# Reading the interface between a minibinder and SixA

The target is SixA, a phosphohistidine phosphatase from Gammaproteobacteria. The site is built mostly from loops and mixes exposed hydrophobic side chains with charged ones. All structures and effects on binding here are a model's predictions, presumably reasonable but never measured.

Target sequence: MHLFIMRHGEAELMANSDKARHLNANGREQSRLQGMWLKSTALEFDKVLVSPYTRALETFDEINQVFEQQLSDKLEVWEGITPYGDSGLVSSYVALLEKEGHRNLLLISHLPLVGDIVKELCGRNPASFYPATIVEVHLNNHRAEVKEIKYFSKTN

Starting binder, 86 residues: MKRYYVMLFHIEEWKSEKMSKKELISLMDKLADIYSDGVYVDDLDESFKLIKEFAKGKPPIFVRIEDDEGNLEYYKITAEGKKEKL

Here is the predicted structure of the unmutated complex.
């Protein structure tokens, strides 16, 4: 299984609630460019797990535009990946999805959980999860390892 | 070009009223390390203008600012829109 663990793009400072905070313009650009990178892998994503928080949903929306809306029927909004989620629960659900035959999974979540998931699966988190950072993890039944860390960069 | 990393914190009023400036700063540093949920801005004056307007009629908002040299400043924005350095 290829598991892509992504932090949402940069959000606005202010909103009526934290759950309702929108992406800012920079966060939308980050999400779009990271979507282009995801598409360049030529992988066919089976499922996209997204936090119900507005900034994670909007990160998905920007990525889905790059995929010409082909990810719409792969979307699963999941409460288990809010900022306060349990990495053990996430690991168990990912293992279930692998057993059910899922091969390429994208997960859009928040700090600190994205770091905790990498640590849970791989034993340590080598990534600094800046906004829109993606960590690619390769899972085999008994092993998980970080394959790549894709930081957002506006330069070259 | 100078940029700033700005974070906002909504600390419950019953809790923040019992905390010293040093305790508030320590809490903001801890939360910044855990969540890192700030925004890079180029114009602090514009950012504070928007924060003050947003803060009117609401519980106090706490602001942590890191400049590009790593210097840290901390503020409380009151419900009246007043900026108080911690």
């Amino acid at each position: 299984m290829h598991l892509f663990i992504m932090r949402h793009g940069e959000a606005e400072l202010m909103a009526n609630s934290d759950k309702a905070r929108h992406l800012n313009a920079n966060g939308r650009e980050q999400s779009r460019l990271q979507g282009m990178w995801l598409k360049s892998t030529a992988l066919e994503f089976d499922k996209v797990l997204v936090s119900p928080y507005t900034r994670a949903l909007e990160t998905f929306d920007e990525i889905n535009q790059v995929f010409e809306q082909q990810l719409s029927d792969k979307l699963e909004v999941w409460e288990g990946i809010t900022p306060y989620g349990d990495s053990g629960l996430v690991s168990s659900y990912v293992a279930l999805l692998e057993k059910e035959g899922h091969r390429n999974l994208l997960l859009i979540s928040h700090l600190p959980l994205v770091g905790d998931i990498v640590k849970e699966l791989c034993g340590r988190n080598p990534a600094s999860f800046y906004p829109a950072t993606i960590v690619e993890v390769h899972l085999n039944n008994h092993r998980a390892e970080v394959k790549e860390i894709k930081y957002f960069s506006k330069t070259n | 070009m100078k940029r700033y990393y700005v974070m906002l914190f909504h600390i419950e009023e019953w809790k923040s009223e019992k905390m010293s400036k040093k305790e508030l700063i320590s809490l903001m540093d801890k939360l910044a390390d855990i969540y890192s949920d700030g925004v890079y801005v180029d114009d602090l004056d514009e950012s504070f203008k928007l924060i003050k307007e947003f803060a009117k009629g609401k519980p106090p908002i706490f602001v942590r600012i890191e400049d590009d040299e790593g210097n840290l400043e901390y503020y409380k924005i009151t419900a009246e829109g007043k900026k108080e350095k911690l």

In the starting complex, binder strand residues V6, L8 and V39 gather around target L13, while I51 and F54 of the binder's third helix meet target M14. On its second helix, I34 and Y35 rest against target P112. The following binder loop carries S36, which hydrogen-bonds to target R7, and D37, which pairs with target R7 and R21. Each candidate is made from the best design so far, the incumbent, and compared with it.

## Candidate 1: D45S+F54N

For the D45S+F54N variant, predicted binding deteriorates sharply. Both positions lie in binder helix 3, where D45 has no lasting target contact and F54 lies against target M14 and A15. The variant cannot be placed reliably on SixA. Trading a broad ring for a small polar amide is the likelier cause, though the pair does not isolate it. The start remains the incumbent.

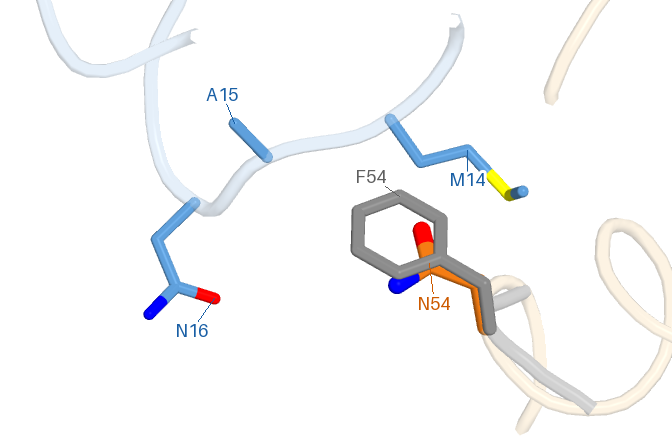
F54N is overlaid on the earlier pose, with the old side chain gray, the new one orange and target M14, A15 and N16 blue. Throughout, dashed lines are the polar contacts of just the one model drawn; a bond that most other predictions lack is treated as absent in the text.

## Candidate 2: S36N

Once S36N is made, the binder is expected to grip the target far more tightly than the incumbent does. Serine and asparagine make the same backbone hydrogen bond to target R7, so this loop residue's own contacts do not explain the gain. Neighboring binder Y35 now also bonds to R7 through its backbone, so asparagine may favor a loop shape that suits the arginine. S36N is carried forward.

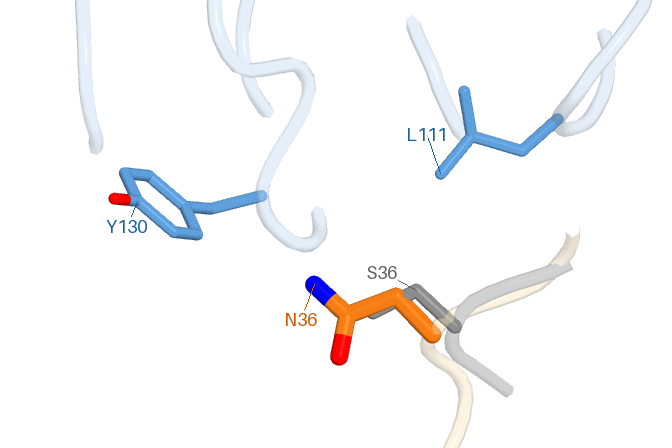
S36N is shown with target L111 and Y130.

## Candidate 3: L8N+Y35N

L8N+Y35N brings a large loss of predicted affinity. In the incumbent, L8 on strand 1 touches target L13, and Y35 on helix 2 covers target L111 and P112. With both replaced, no convincing complex emerges. Short amides are presumably poor partners for these nonpolar patches, but the blame cannot be divided between them.

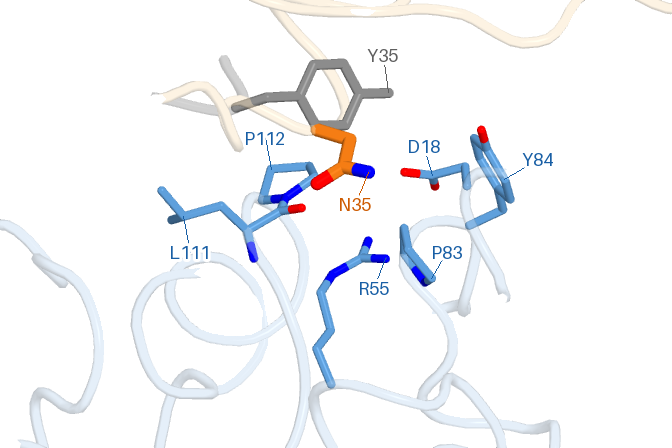
Y35N is shown among target D18, R55, P83, Y84, L111 and P112.

## Candidate 4: F54P

Engineered into the incumbent, F54P greatly loosens modelled binding. The ring that lay over target M14 and A15 is gone, and the binder's position becomes uncertain. Proline also lacks the backbone amide hydrogen a helix uses, so distortion of helix 3 may compound the lost packing.

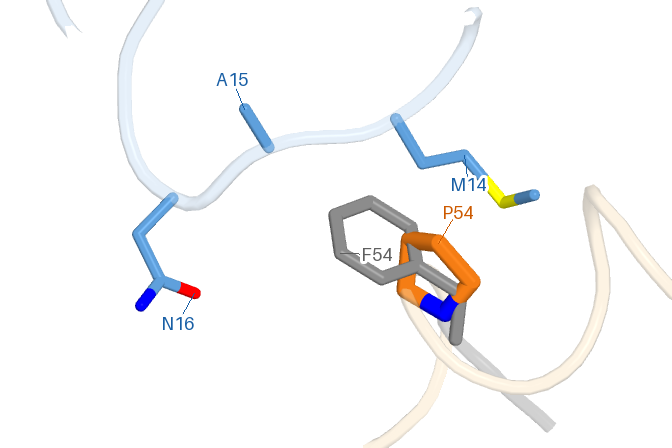
F54P is laid onto the earlier pose beside target M14, A15 and N16.

## Candidate 5: L8K+D37L

Against the target, the L8K+D37L form is predicted to perform far worse than the incumbent. Lysine puts a charge where binder L8 meets target L13, while leucine removes the charge that pairs binder D37 with target R21. Either mismatch could explain why no dependable binding mode is found.

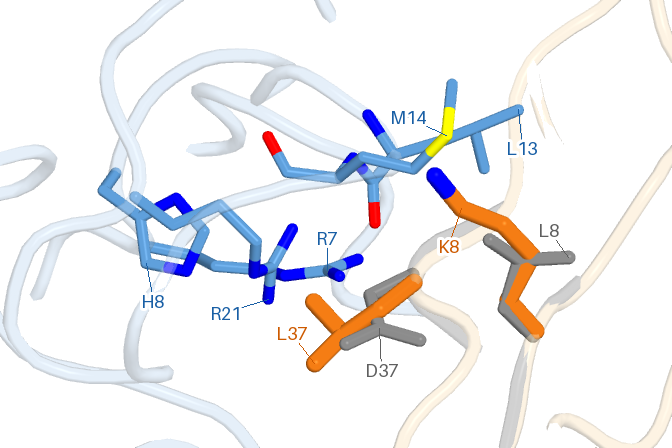
L8K+D37L is superposed on the earlier pose with target R7, H8, L13, M14 and R21.

## Candidate 6: D37W

With D37W, computed binding deteriorates severely. The loop aspartate forms a salt bridge with target R21, whereas the tryptophan variant has no well-defined place on the target. This time position 37 changes alone, and a bulky neutral indole seems a poor substitute for a compact carboxylate beside arginines.

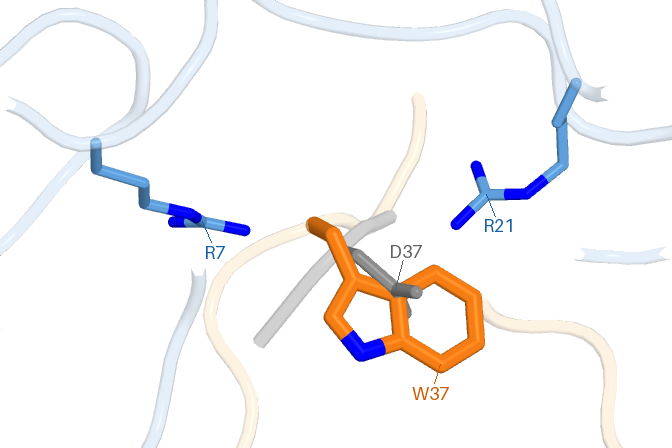
D37W is overlaid on the earlier pose near target R7 and R21.

## Candidate 7: L50I

Once L50I is made, the predicted grip is much looser than the incumbent's. L50 on binder helix 3 only grazes target M14. Isoleucine packs against it more fully, yet the backbone hydrogen bond from binder Y35 to target R7 disappears. Perhaps the beta-branched side chain shifts how the binder sits, improving one contact at the expense of another.

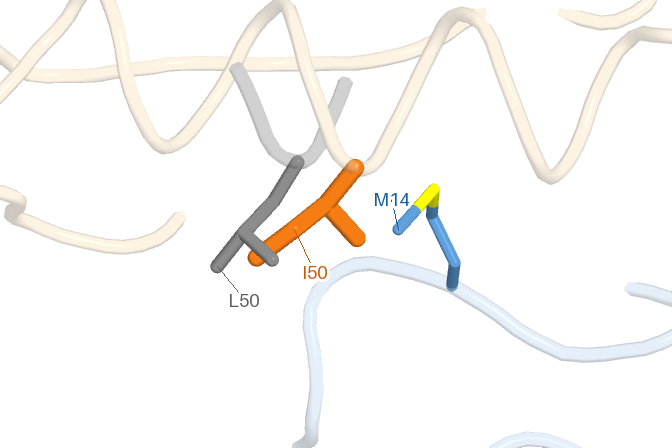
L50I is shown beside target M14.

## Candidate 8: Y5F+F54N

Y5F+F54N gives a steep drop in predicted affinity. Y5 on binder strand 1 has no persistent contact with SixA, while F54N again removes the ring from target M14 and A15. The docking becomes unreliable, as with D45S+F54N, which points toward the shared mutation without strictly isolating it.

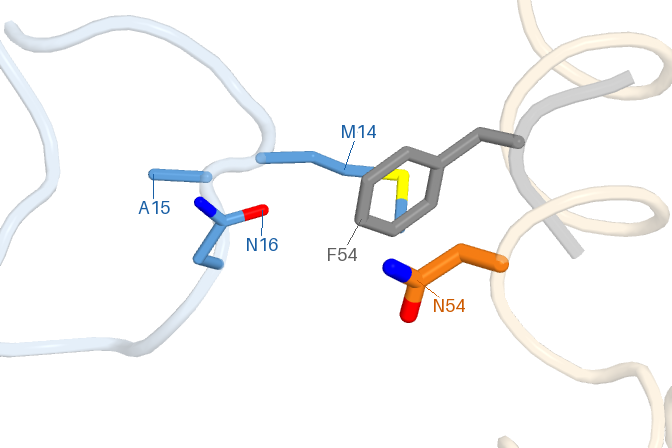
F54N is shown with target M14, A15 and N16.

## Candidate 9: V6M+V39F

Built into the incumbent, V6M+V39F loosens predicted binding considerably. Binder V6 on strand 1 and V39 on strand 2 both touch target L13, and V39 also reaches target E10. The replacements remain hydrophobic, yet no credible bound arrangement results. Both are larger, so crowding around L13 is a reasonable inference.

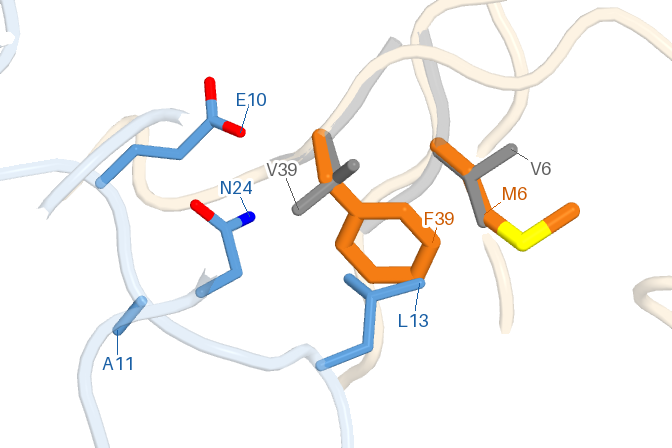
V6M+V39F is laid onto the earlier pose with target E10, A11, L13 and N24.

## Candidate 10: L50E+F54Y

The L50E+F54Y form is predicted to perform better against the target than the incumbent. On binder helix 3, E50 only brushes target M14, as leucine did. Y54 keeps a ring against M14 and adds a hydrogen bond to the backbone of target A15. The new hydroxyl is an attractive explanation, although the glutamate may contribute. Both mutations join S36N in the incumbent.

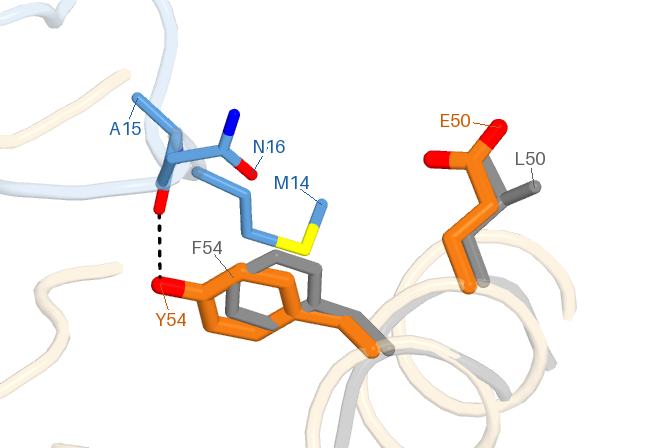
L50E+F54Y is shown with target M14, A15 and N16.

## Candidate 11: W14K+I51L

For the W14K+I51L variant, modelled binding improves. Position 14 in binder helix 1 makes no sustained target contact with either side chain, and position 51 in helix 3 lies against target M14 with both, so the contacts leave the gain unexplained. Leucine's greater helix propensity could help, as could lysine's affinity for water. Both mutations are kept.

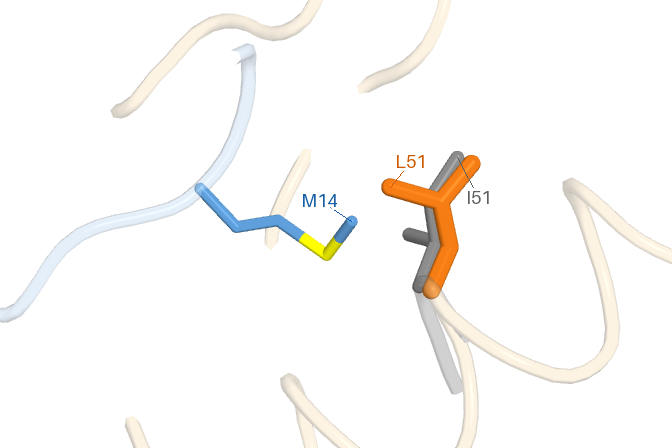
I51L is shown next to target M14.

## Candidate 12: D37E+Y54K

With D37E+Y54K in place, the binder is expected to hold the target far more loosely than the incumbent does. The incumbent's D37 bridges target R7 and R21, close to the like-charged target D18, and its Y54 engages target M14 and A15. The variant has no trustworthy placement. Glutamate keeps the charge but lengthens the reach, while lysine gives up both ring and hydroxyl, so the loss cannot be pinned on glutamate.

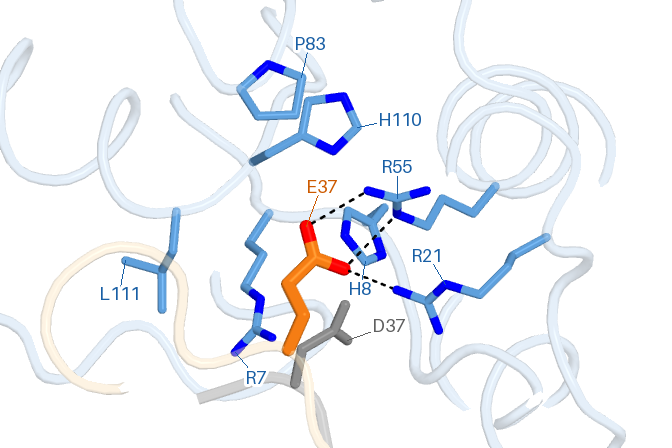
D37E is shown among target R7, H8, R21, R55, P83, H110 and L111.

## Candidate 13: I34L+V39E

I34L+V39E produces a heavy loss of computed affinity. Binder I34 on helix 2 normally leans on target P112, and binder V39 on target E10 and L13, but the variant finds no clear seat. A carboxylate placed beside an acid and a leucine is the more obvious offense, although the altered branching at position 34 may matter too.

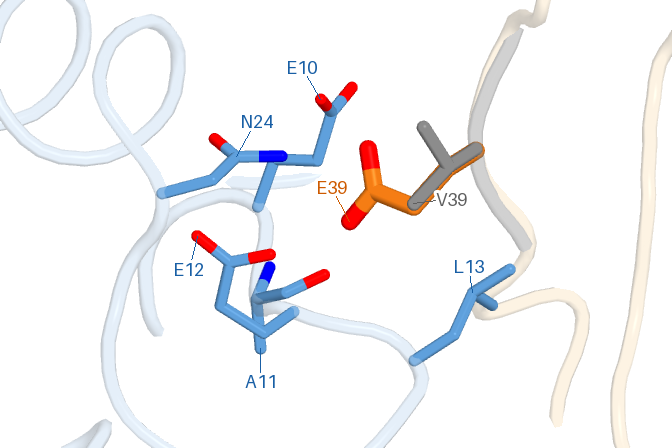
V39E is superposed on the earlier pose with target E10, A11, E12, L13 and N24.

## Candidate 14: M7Q+N36Q

Introduced into the incumbent, M7Q+N36Q roughly preserves predicted binding. Position 7 on binder strand 1 only skims target L13, before and after. Binder Q36 retains the backbone hydrogen bond to target R7 and adds contact with target L111, with no net benefit for the pair. A bond made by the main chain plausibly leaves some freedom in the side chain. The incumbent stays, with M7 and N36.

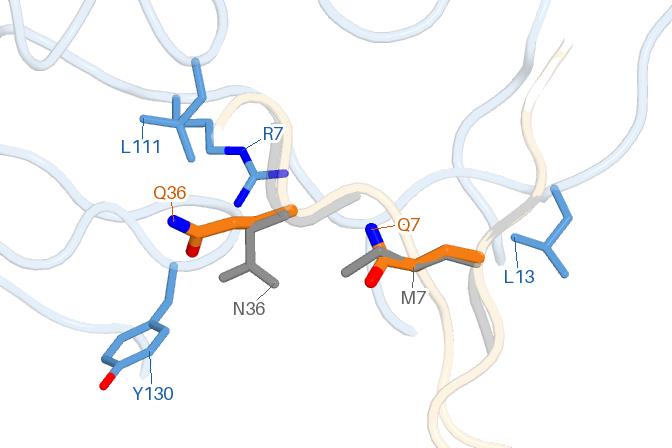
M7Q+N36Q is shown with target R7, L13, L111 and Y130.

## Candidate 15: L8W+G38H

Against SixA, the L8W+G38H form is expected to fare much worse than the incumbent. Binder L8 now fits against target L13 and M14, and G38 in the binder loop just reaches target E10 and L13. Both mutations add considerable bulk, and the binding geometry is left in doubt. There is probably too little room for one or both rings.

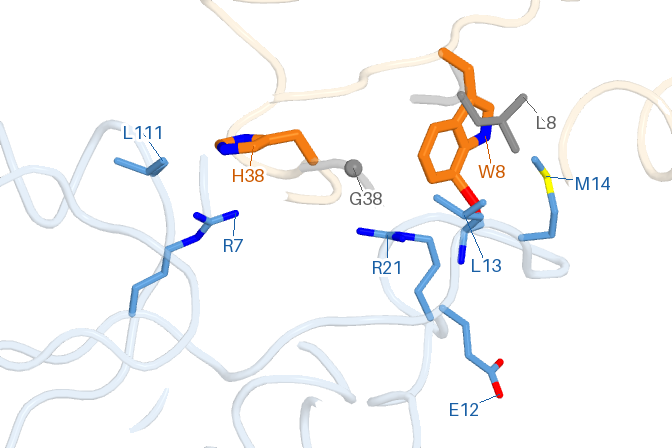
L8W+G38H is overlaid on the earlier pose with target R7, E12, L13, M14, R21 and L111.

## Candidate 16: Y54K

For Y54K alone, predicted binding deteriorates markedly. Lysine still lies along target M14, but the hydrogen bond to target A15 is lost. Elsewhere, binder Y35 gains contact with target Y84 and binder I61 with M14, while Y35 loses its bond to target R7 and binder V39 leaves target E10. A flexible chain apparently cannot hold the interface in register as the ring does. This mutation could by itself account for the result of D37E+Y54K.

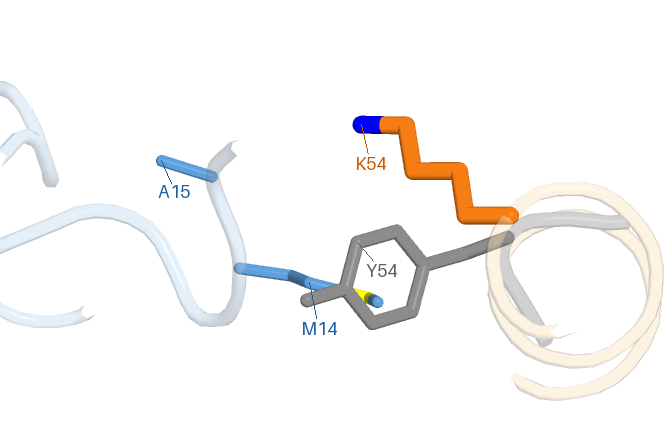
Y54K is shown beside target M14 and A15.

## Candidate 17: Y54Q

Once Y54Q is made, the modelled grip is far looser than the incumbent's. Tyrosine's packing against target M14 and its bond to target A15 give way to a poorly determined complex. Glutamine can form hydrogen bonds, whereas the tolerated phenylalanine side chain offers no such polar group, so the aromatic surface appears to be the main requirement here.

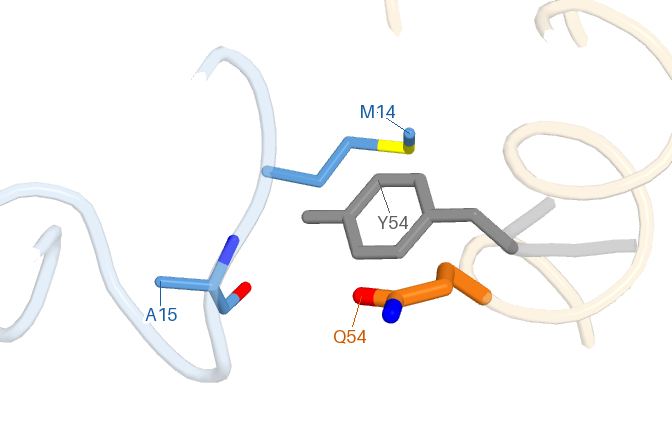
Y54Q is shown with target M14 and A15.

## The best design: W14K+S36N+L50E+I51L+F54Y

Candidate 11 ranks highest overall. Its interface is modelled with confidence, and it is predicted to bind far better than the start.

Final sequence: MKRYYVMLFHIEEKKSEKMSKKELISLMDKLADIYNDGVYVDDLDESFKELKEYAKGKPPIFVRIEDDEGNLEYYKITAEGKKEKL

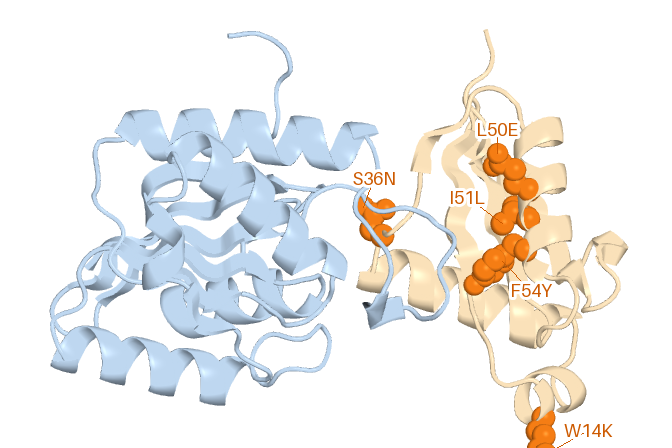
The whole final complex is shown with the target pale blue, the binder pale orange and the side chains that differ from the start as orange spheres.

## What SixA wants from a binder

The predictions favor a close-fitting hydrophobic surface around target L13 and M14, supplied by binder V6, L8, V39 and L51 and an aromatic ring at position 54. Tyrosine there also reaches the backbone of target A15, while proline, lysine and glutamine each cost a great deal. Added bulk or polarity at binder positions 6, 8 and 39 looks unfavorable, although that evidence comes entirely from paired mutations.

Around target R7 and R21, the predictions favor backbone hydrogen bonds from binder positions 35 and 36, asparagine over serine at 36, and aspartate at 37. Glutamine seems tolerated at 36, and glutamate at 37 remains unresolved. Binder I34 and Y35 complete the interface with nonpolar surface against target P112. Designs are expected to do best when they avoid a large hydrophobic residue at 37 and isoleucine at 50, where closer local packing comes with a lost hydrogen bond elsewhere in the interface.